Target, a bacterial DUF4326 domain-containing protein: MMPKRIQMTRRKGGWRKDHPDAVVVARPSKWGNPYQGDGRGVDRAMLASLFGELMKRPEKSAFVEEVRRELRGKDLACWCPLDGPCHADVLLEIANRERE

Starting design, a 93-residue minibinder: SYIMIMERLLREHKRISAEAESGEVKADSLEVKARAARIIMNLRNAMLARGQSFDAVEEELGLAAAEGNSEDYLYTLEIELEEVLQLFKDLDQ

Structure prediction before any mutation:
Amino acid sequence: MMPKRIQMTRRKGGWRKDHPDAVVVARPSKWGNPYQGDGRGVDRAMLASLFGELMKRPEKSAFVEEVRRELRGKDLACWCPLDGPCHADVLLEIANRERE
Amino acid sequence: SYIMIMERLLREHKRISAEAESGEVKADSLEVKARAARIIMNLRNAMLARGQSFDAVEEELGLAAAEGNSEDYLYTLEIELEEVLQLFKDLDQ
């Protein structure tokens, strides 16, 4: 049983009904990616990579522990298309990896 | 409290959405748009008063408006209200 990404849709009944326990990780959620495009084009791979590097910084260690504690085992919902990259992939890895 | 403000805004928005779903009002009517705009104004003011940027909410609402479906716009606003309510609860902890 593997937690997964859920794509949020703007259609009522499109995702929440089927995934009532999923945690929203899109902004303005505290789990949101602080990096955003400049409105000229969205490179979701770059934004997700920047988020992954941010999570490796020492000043984010408390936040990373919060991710592990609160998001472990949870499906994560975001607006990003499922066939592309999203910072939610980074959150899934952090939340569900085993620690020694 | 700001949590009570957000709960009131979410409750009012759900009432608007239920009226639109039942057919009491049309989702694309000027009445529904005006009521949603007042909720959005209050949401923005509450977020700014709590030191929170409104940019993400504005972006998602703008994307929903560009799609041209009033029901989807109302649902997007409901999601944003729920997420800001949770954010305010997290801030108060």

The target site consists mostly of loops, including M8 to G14, R27 to K30, V24, Q36 and W79, with W15 and R16 in a helix. It is rich in positive charge. The binder meets it mainly through helices 3 and 4, while E21 reaches from helix 1 to target K12.

All structures here are models, and every binding effect is predicted from them rather than measured. Each candidate is built on and compared with the template, the best design so far. Substitutions always refer to the binder.

## Candidate 1

With E to Y at position 59 and D to S at position 90, predicted association deteriorates sharply. In the template, E59 on helix 3 forms a salt bridge with target R27, and D90 on helix 4 grazes target K30. The candidate has no reliable placement. Losing two acids near basic residues may explain this, but their effects cannot be separated.

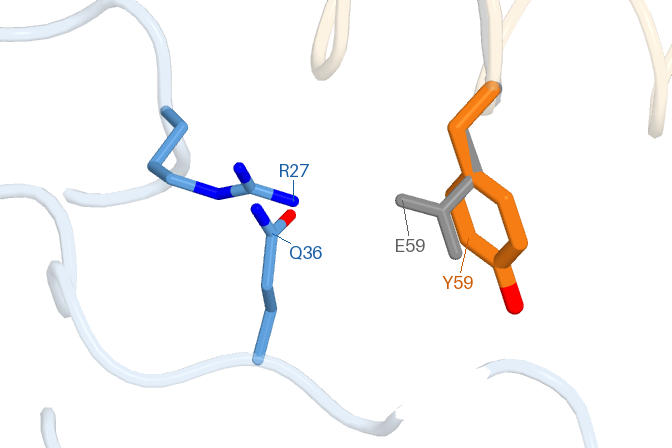
E to Y at position 59, overlaid on the template's pose near target R27 and Q36, with the old side chain gray, the new one orange and target residues blue. These views use one predicted model apiece and draw its polar contacts as dashes; the text goes by what most predictions agree on, which may be fewer bonds.

## Candidate 2

Introduced together, D to I at position 72 and E to D at position 82 give a severely compromised predicted affinity. Both lie on helix 4, where D72 rests against target R10 and R11 and E82 only brushes target R16. The complex becomes uncertain, and either substitution could be responsible.

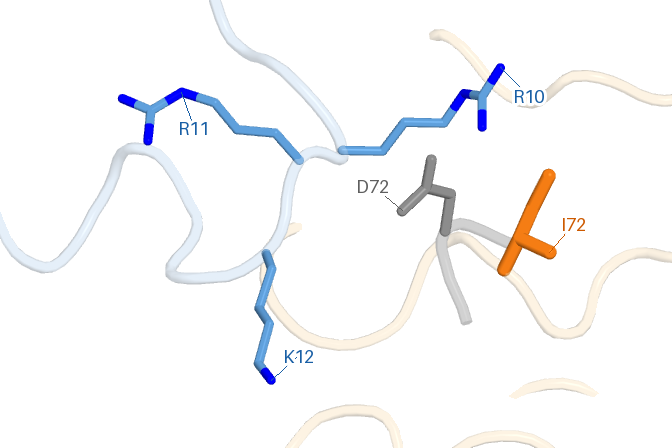
D to I at position 72, beside target R10, R11 and K12.

## Candidate 3

The variant with E to K at position 60 and D to H at position 72 has much lower computed affinity. Template E60, on helix 3, pairs with target R10 and lies against target W79. No dependable binding mode emerges. Lysine could repel R10, though the loss of D72 confounds that reading.

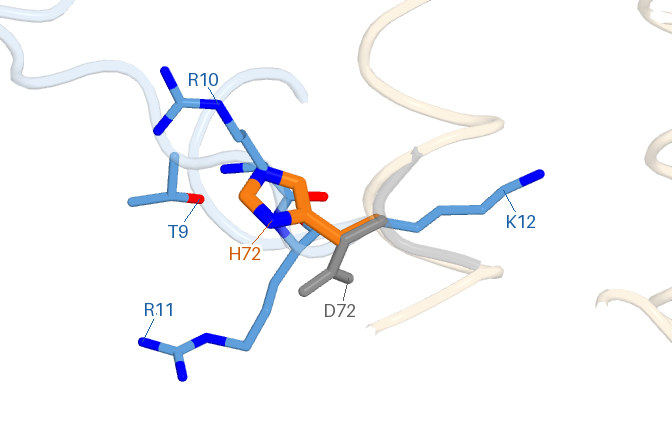
D to H at position 72, overlaid on the template's pose near target T9 to K12.

## Candidate 4

Changing E to L at position 71 greatly weakens predicted binding. This helix 4 residue has no lasting target contact, yet the variant cannot be placed with confidence. The contacts do not explain the loss.

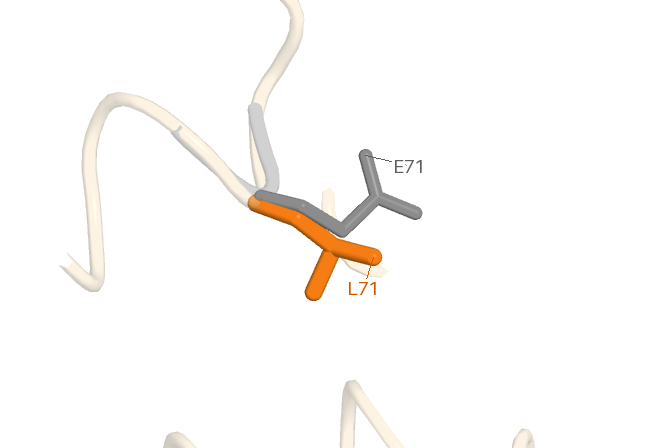
E to L at position 71, overlaid on the template's pose, with no target residue close enough to draw.

## Candidate 5

Applied alone, D to N at position 72 yields a far looser binder in the model. Asparagine nearly matches aspartate in shape, but the placement against target R10 and R11 becomes unreliable. The negative charge probably matters beside this basic loop, which also fits the isoleucine and histidine candidates.

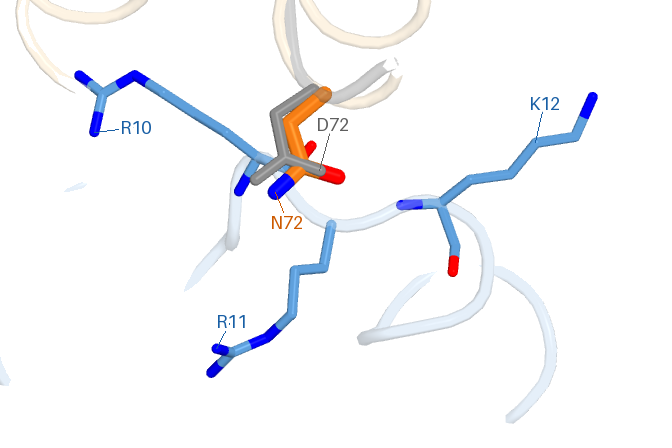
D to N at position 72, overlaid on the template's pose near target R10, R11 and K12.

## Candidate 6

For Q to N at position 86, predicted affinity declines. Q86 on helix 4 makes no persistent target contact, so the contacts offer no reason why a shorter amide leaves the complex uncertain.

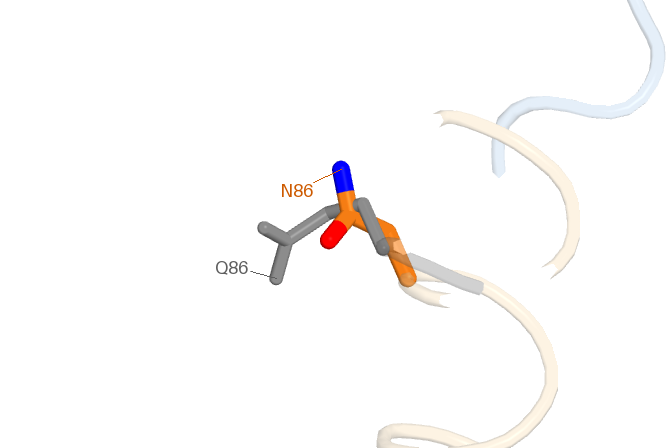
Q to N at position 86, with no target residue within drawing range.

## Candidate 7

With E to Q at position 83, modeled association improves. This helix 4 residue gives up its salt bridge with target R16 and stays against target V24. A neutral side chain may suit that nonpolar neighbor better than a charged one. This candidate becomes the template.

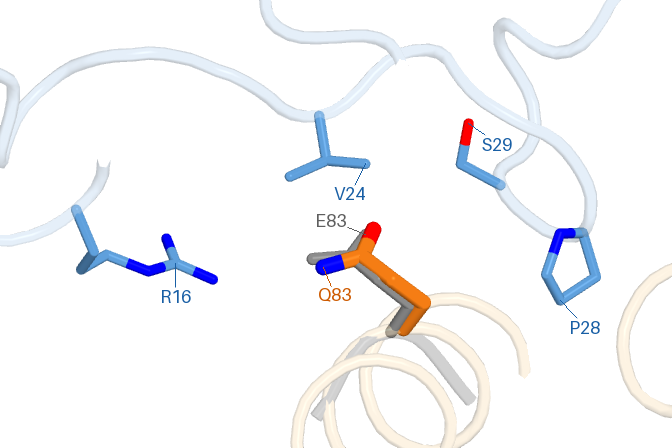
E to Q at position 83, among target R16, V24, P28 and S29.

## Candidate 8

Introduced into helix 4, I to D at position 79 leaves predicted affinity badly compromised. Binder I79 lies against target W79, and with aspartate no convincing complex forms in the model. A short, charged group probably makes a poor replacement for a hydrophobic contact with the ring.

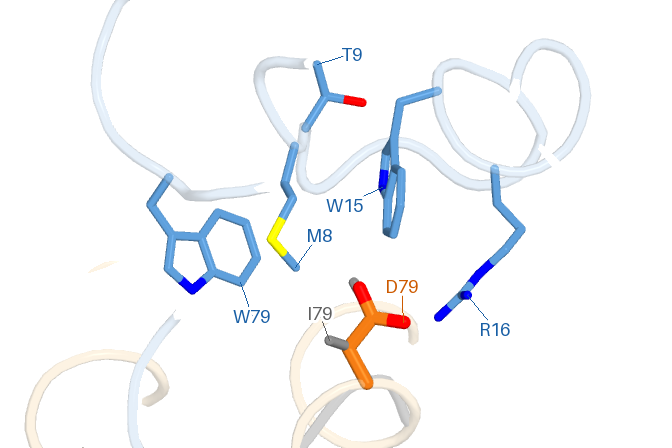
I to D at position 79, overlaid on the template's pose near target M8, W15 and W79.

## Candidate 9

The variant with L to M at position 43 and E to Q at position 60 has much higher computed affinity. Position 43, on helix 2, has no stable target contact before or after. Q60 replaces the salt bridge to target R10 with a hydrogen bond and stays against target W79, while binder D55 gains a salt bridge with target R27. An amide may suit this partly aromatic setting, but neither substitution is tested alone. Both carry forward.

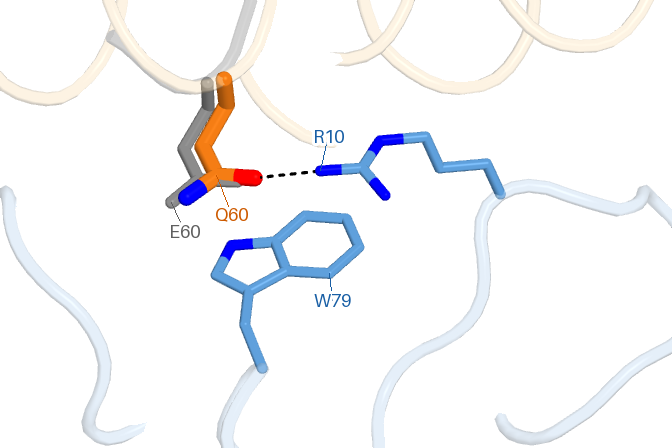
E to Q at position 60, beside target R10 and W79.

## Candidate 10

Repeated on the new template, I to D at position 79 again greatly weakens predicted binding. The isoleucine's contact with target W79 gives way to an unresolved placement, supporting a need for nonpolar surface here.

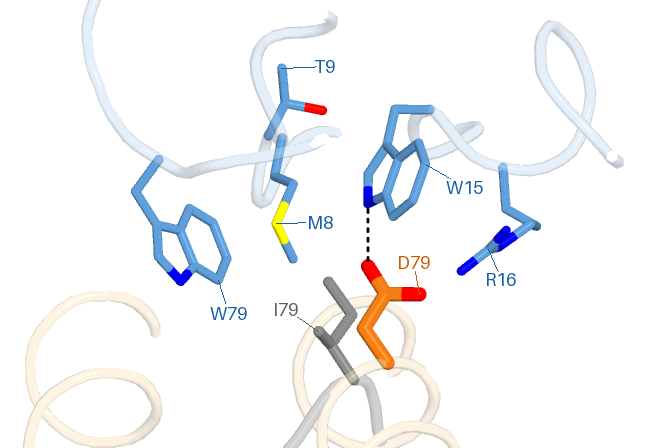
I to D at position 79, near target M8, W15 and W79.

## Candidate 11

Applied to helix 2, A to S at position 34 yields a binder predicted to be about equivalent to the template. Neither residue keeps contact with the target, and the substitution is not retained.

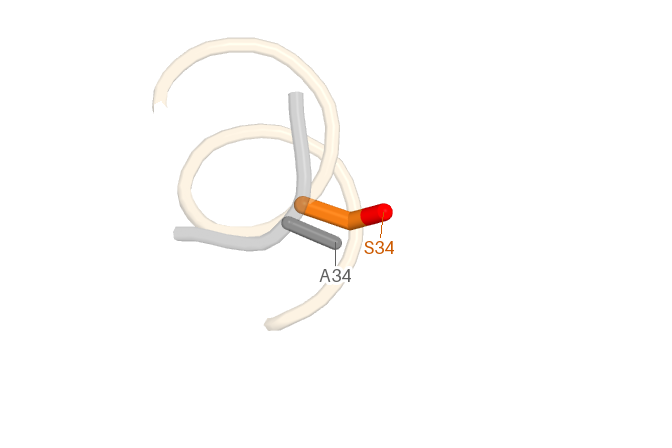
A to S at position 34, with no target residue near enough to show.

## Candidate 12

For E to M at position 21, predicted affinity falls steeply. Methionine cannot reproduce E21's salt bridge with target K12, and the binder's placement becomes doubtful. This charge pair likely anchors helix 1.

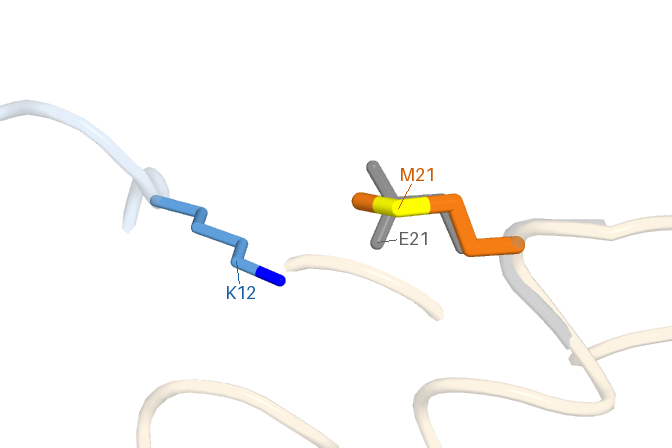
E to M at position 21, overlaid on the template's pose beside target K12.

## Candidate 13

With Q to I at position 83, predicted association improves. In the current template, Q83 touches target V24 and P28 and hydrogen-bonds to the backbone of target A26 and R27. Isoleucine forfeits those bonds but contacts V24, P28 and S29. Binder D72 also gains contact with target R11 and a hydrogen bond to the backbone of target K12. The progression from E through Q to I suggests a preference for hydrophobic packing, and I83 joins the template.

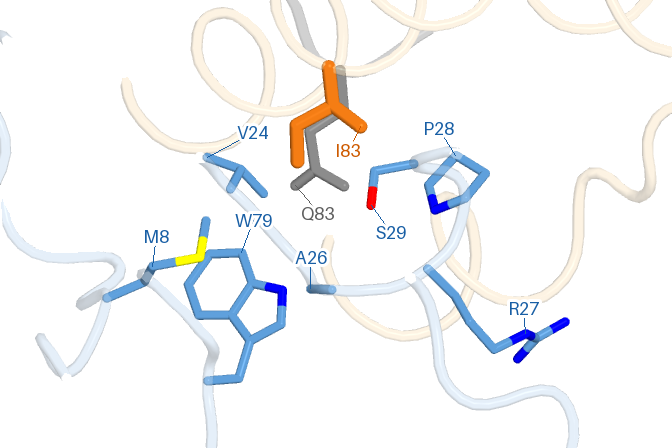
Q to I at position 83, near target V24, A26, R27, P28 and S29.

## Candidate 14

Introduced into helix 4, Y to L at position 75 gives a reduced predicted affinity. Leucine still touches target R10, R11 and K12, but binder L63 loses contact with R10 and binder D72 loses its bond to the K12 backbone. The broader aromatic ring may hold this loop in a better position.

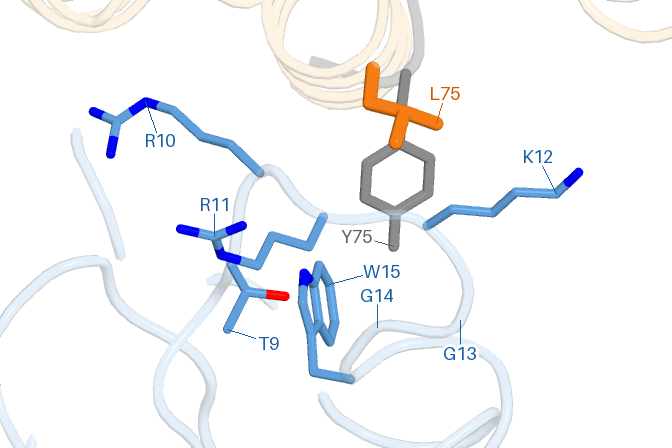
Y to L at position 75, alongside target T9 to W15.

## Candidate 15

The variant with G to S at position 62 and L to E at position 63 has similar computed affinity. On helix 3, position 62 remains without a lasting target contact, while E63 turns a packing contact with target R10 into a salt bridge. Binder Q60 and A64 gain interactions with R10, and binder I79 reaches target W15. However, binder D55 releases target R27 and Q36, and binder D72 leaves target R11. Gains and losses appear to cancel, and the template stays.

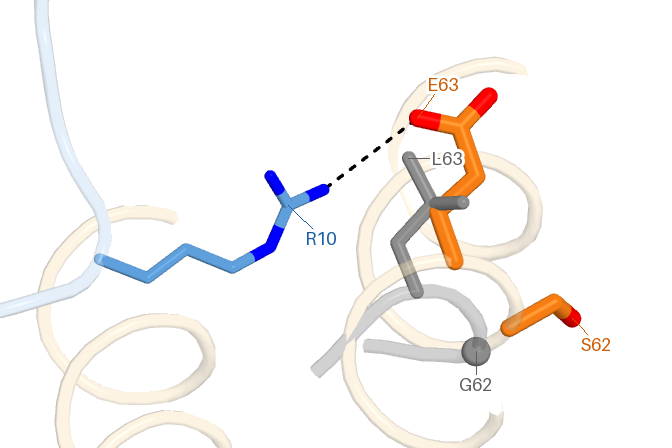
L to E at position 63 and G to S at position 62, with target R10.

## Candidate 16

Changing E to W at position 82 and I to Q at position 83 greatly weakens predicted binding. Template E82 now forms a salt bridge with target R16, and I83 contacts target V24, P28 and S29. The variant has no trustworthy placement. Q83 is already predicted to trail isoleucine, and losing the neighboring acid may add to the cost.

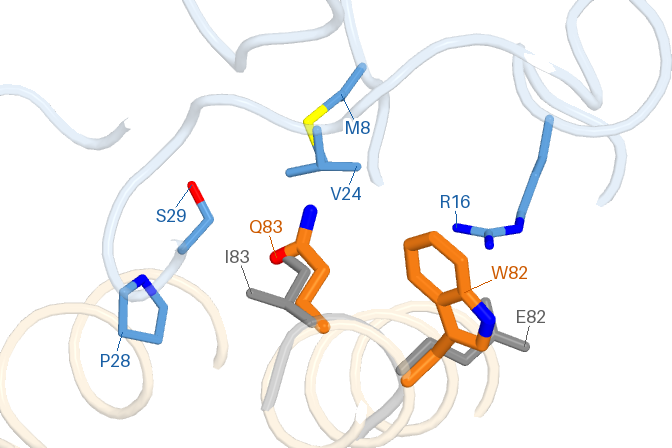
E to W at position 82 and I to Q at position 83, overlaid on the template's pose near target R16, V24, P28 and S29.

## Candidate 17

Applied to helix 3, A to D at position 64 yields a much looser binder in the model. Alanine only skims target R10, whereas aspartate presses against it and forms a salt bridge. Meanwhile, binder T76 loses R10 and binder D72 loses its bond to the backbone of target K12. The new pairing may displace the loop from its other partners.

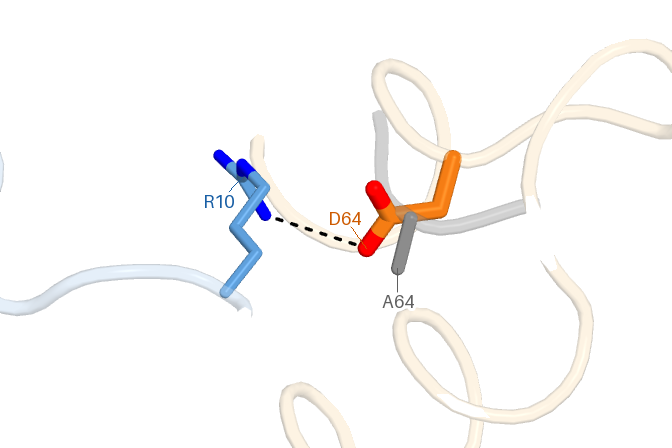
A to D at position 64, beside target R10.

## Candidate 18

For E to Y at position 82, predicted affinity declines. The salt bridge with target R16 gives way to glancing contacts with R16 and target V24, and binder D55 loses its hydrogen bond to target Q36. Aromatic bulk seems a poor substitute for glutamate's charge and reach.

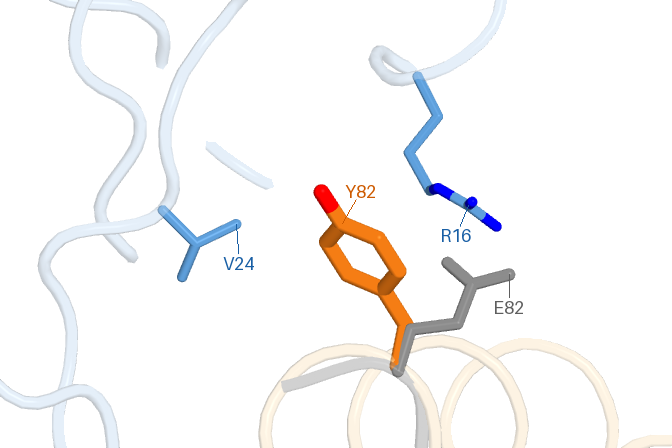
E to Y at position 82, near target R16 and V24.

## The final design

The best design overall is candidate 13: SYIMIMERLLREHKRISAEAESGEVKADSLEVKARAARIIMNMRNAMLARGQSFDAVEEQLGLAAAEGNSEDYLYTLEIELEIVLQLFKDLDQ

It differs from the start by L to M at position 43, E to Q at position 60 and E to I at position 83. Its modeled interface is confident, and its predicted binding is far better than the starting design's.

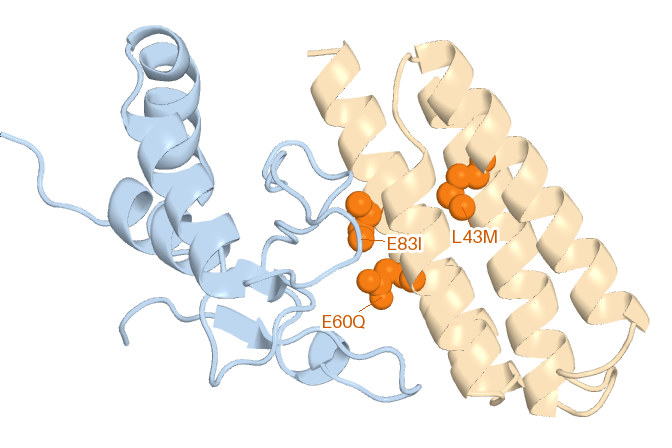
The final complex, with the target pale blue, the binder pale orange and side chains that differ from the start as orange spheres.

## What this target wants

The predictions favor acids at specific binder positions: E21 for target K12, D72 beside target R10 to K12, and E82 for target R16. Binder D55 and E67 also pair with target R27 and R10, respectively, though neither is varied.

Between these charges, the models favor binder Y75 along the basic loop, I79 against target W79, and I83 against target V24 and P28. Neutral Q60, between target R10 and W79, is favored together with M43.

The predictions argue against neutralizing binder position 21 or 72, putting aspartate at 79, or placing an aromatic residue at 82. Binder E71 and Q86 are also best kept, although their roles are unexplained. Despite the site's positive charge, extra acid is no general remedy: new salt bridges to target R10 bring no net predicted gain in the candidate with E63 and accompany a large predicted loss with D64.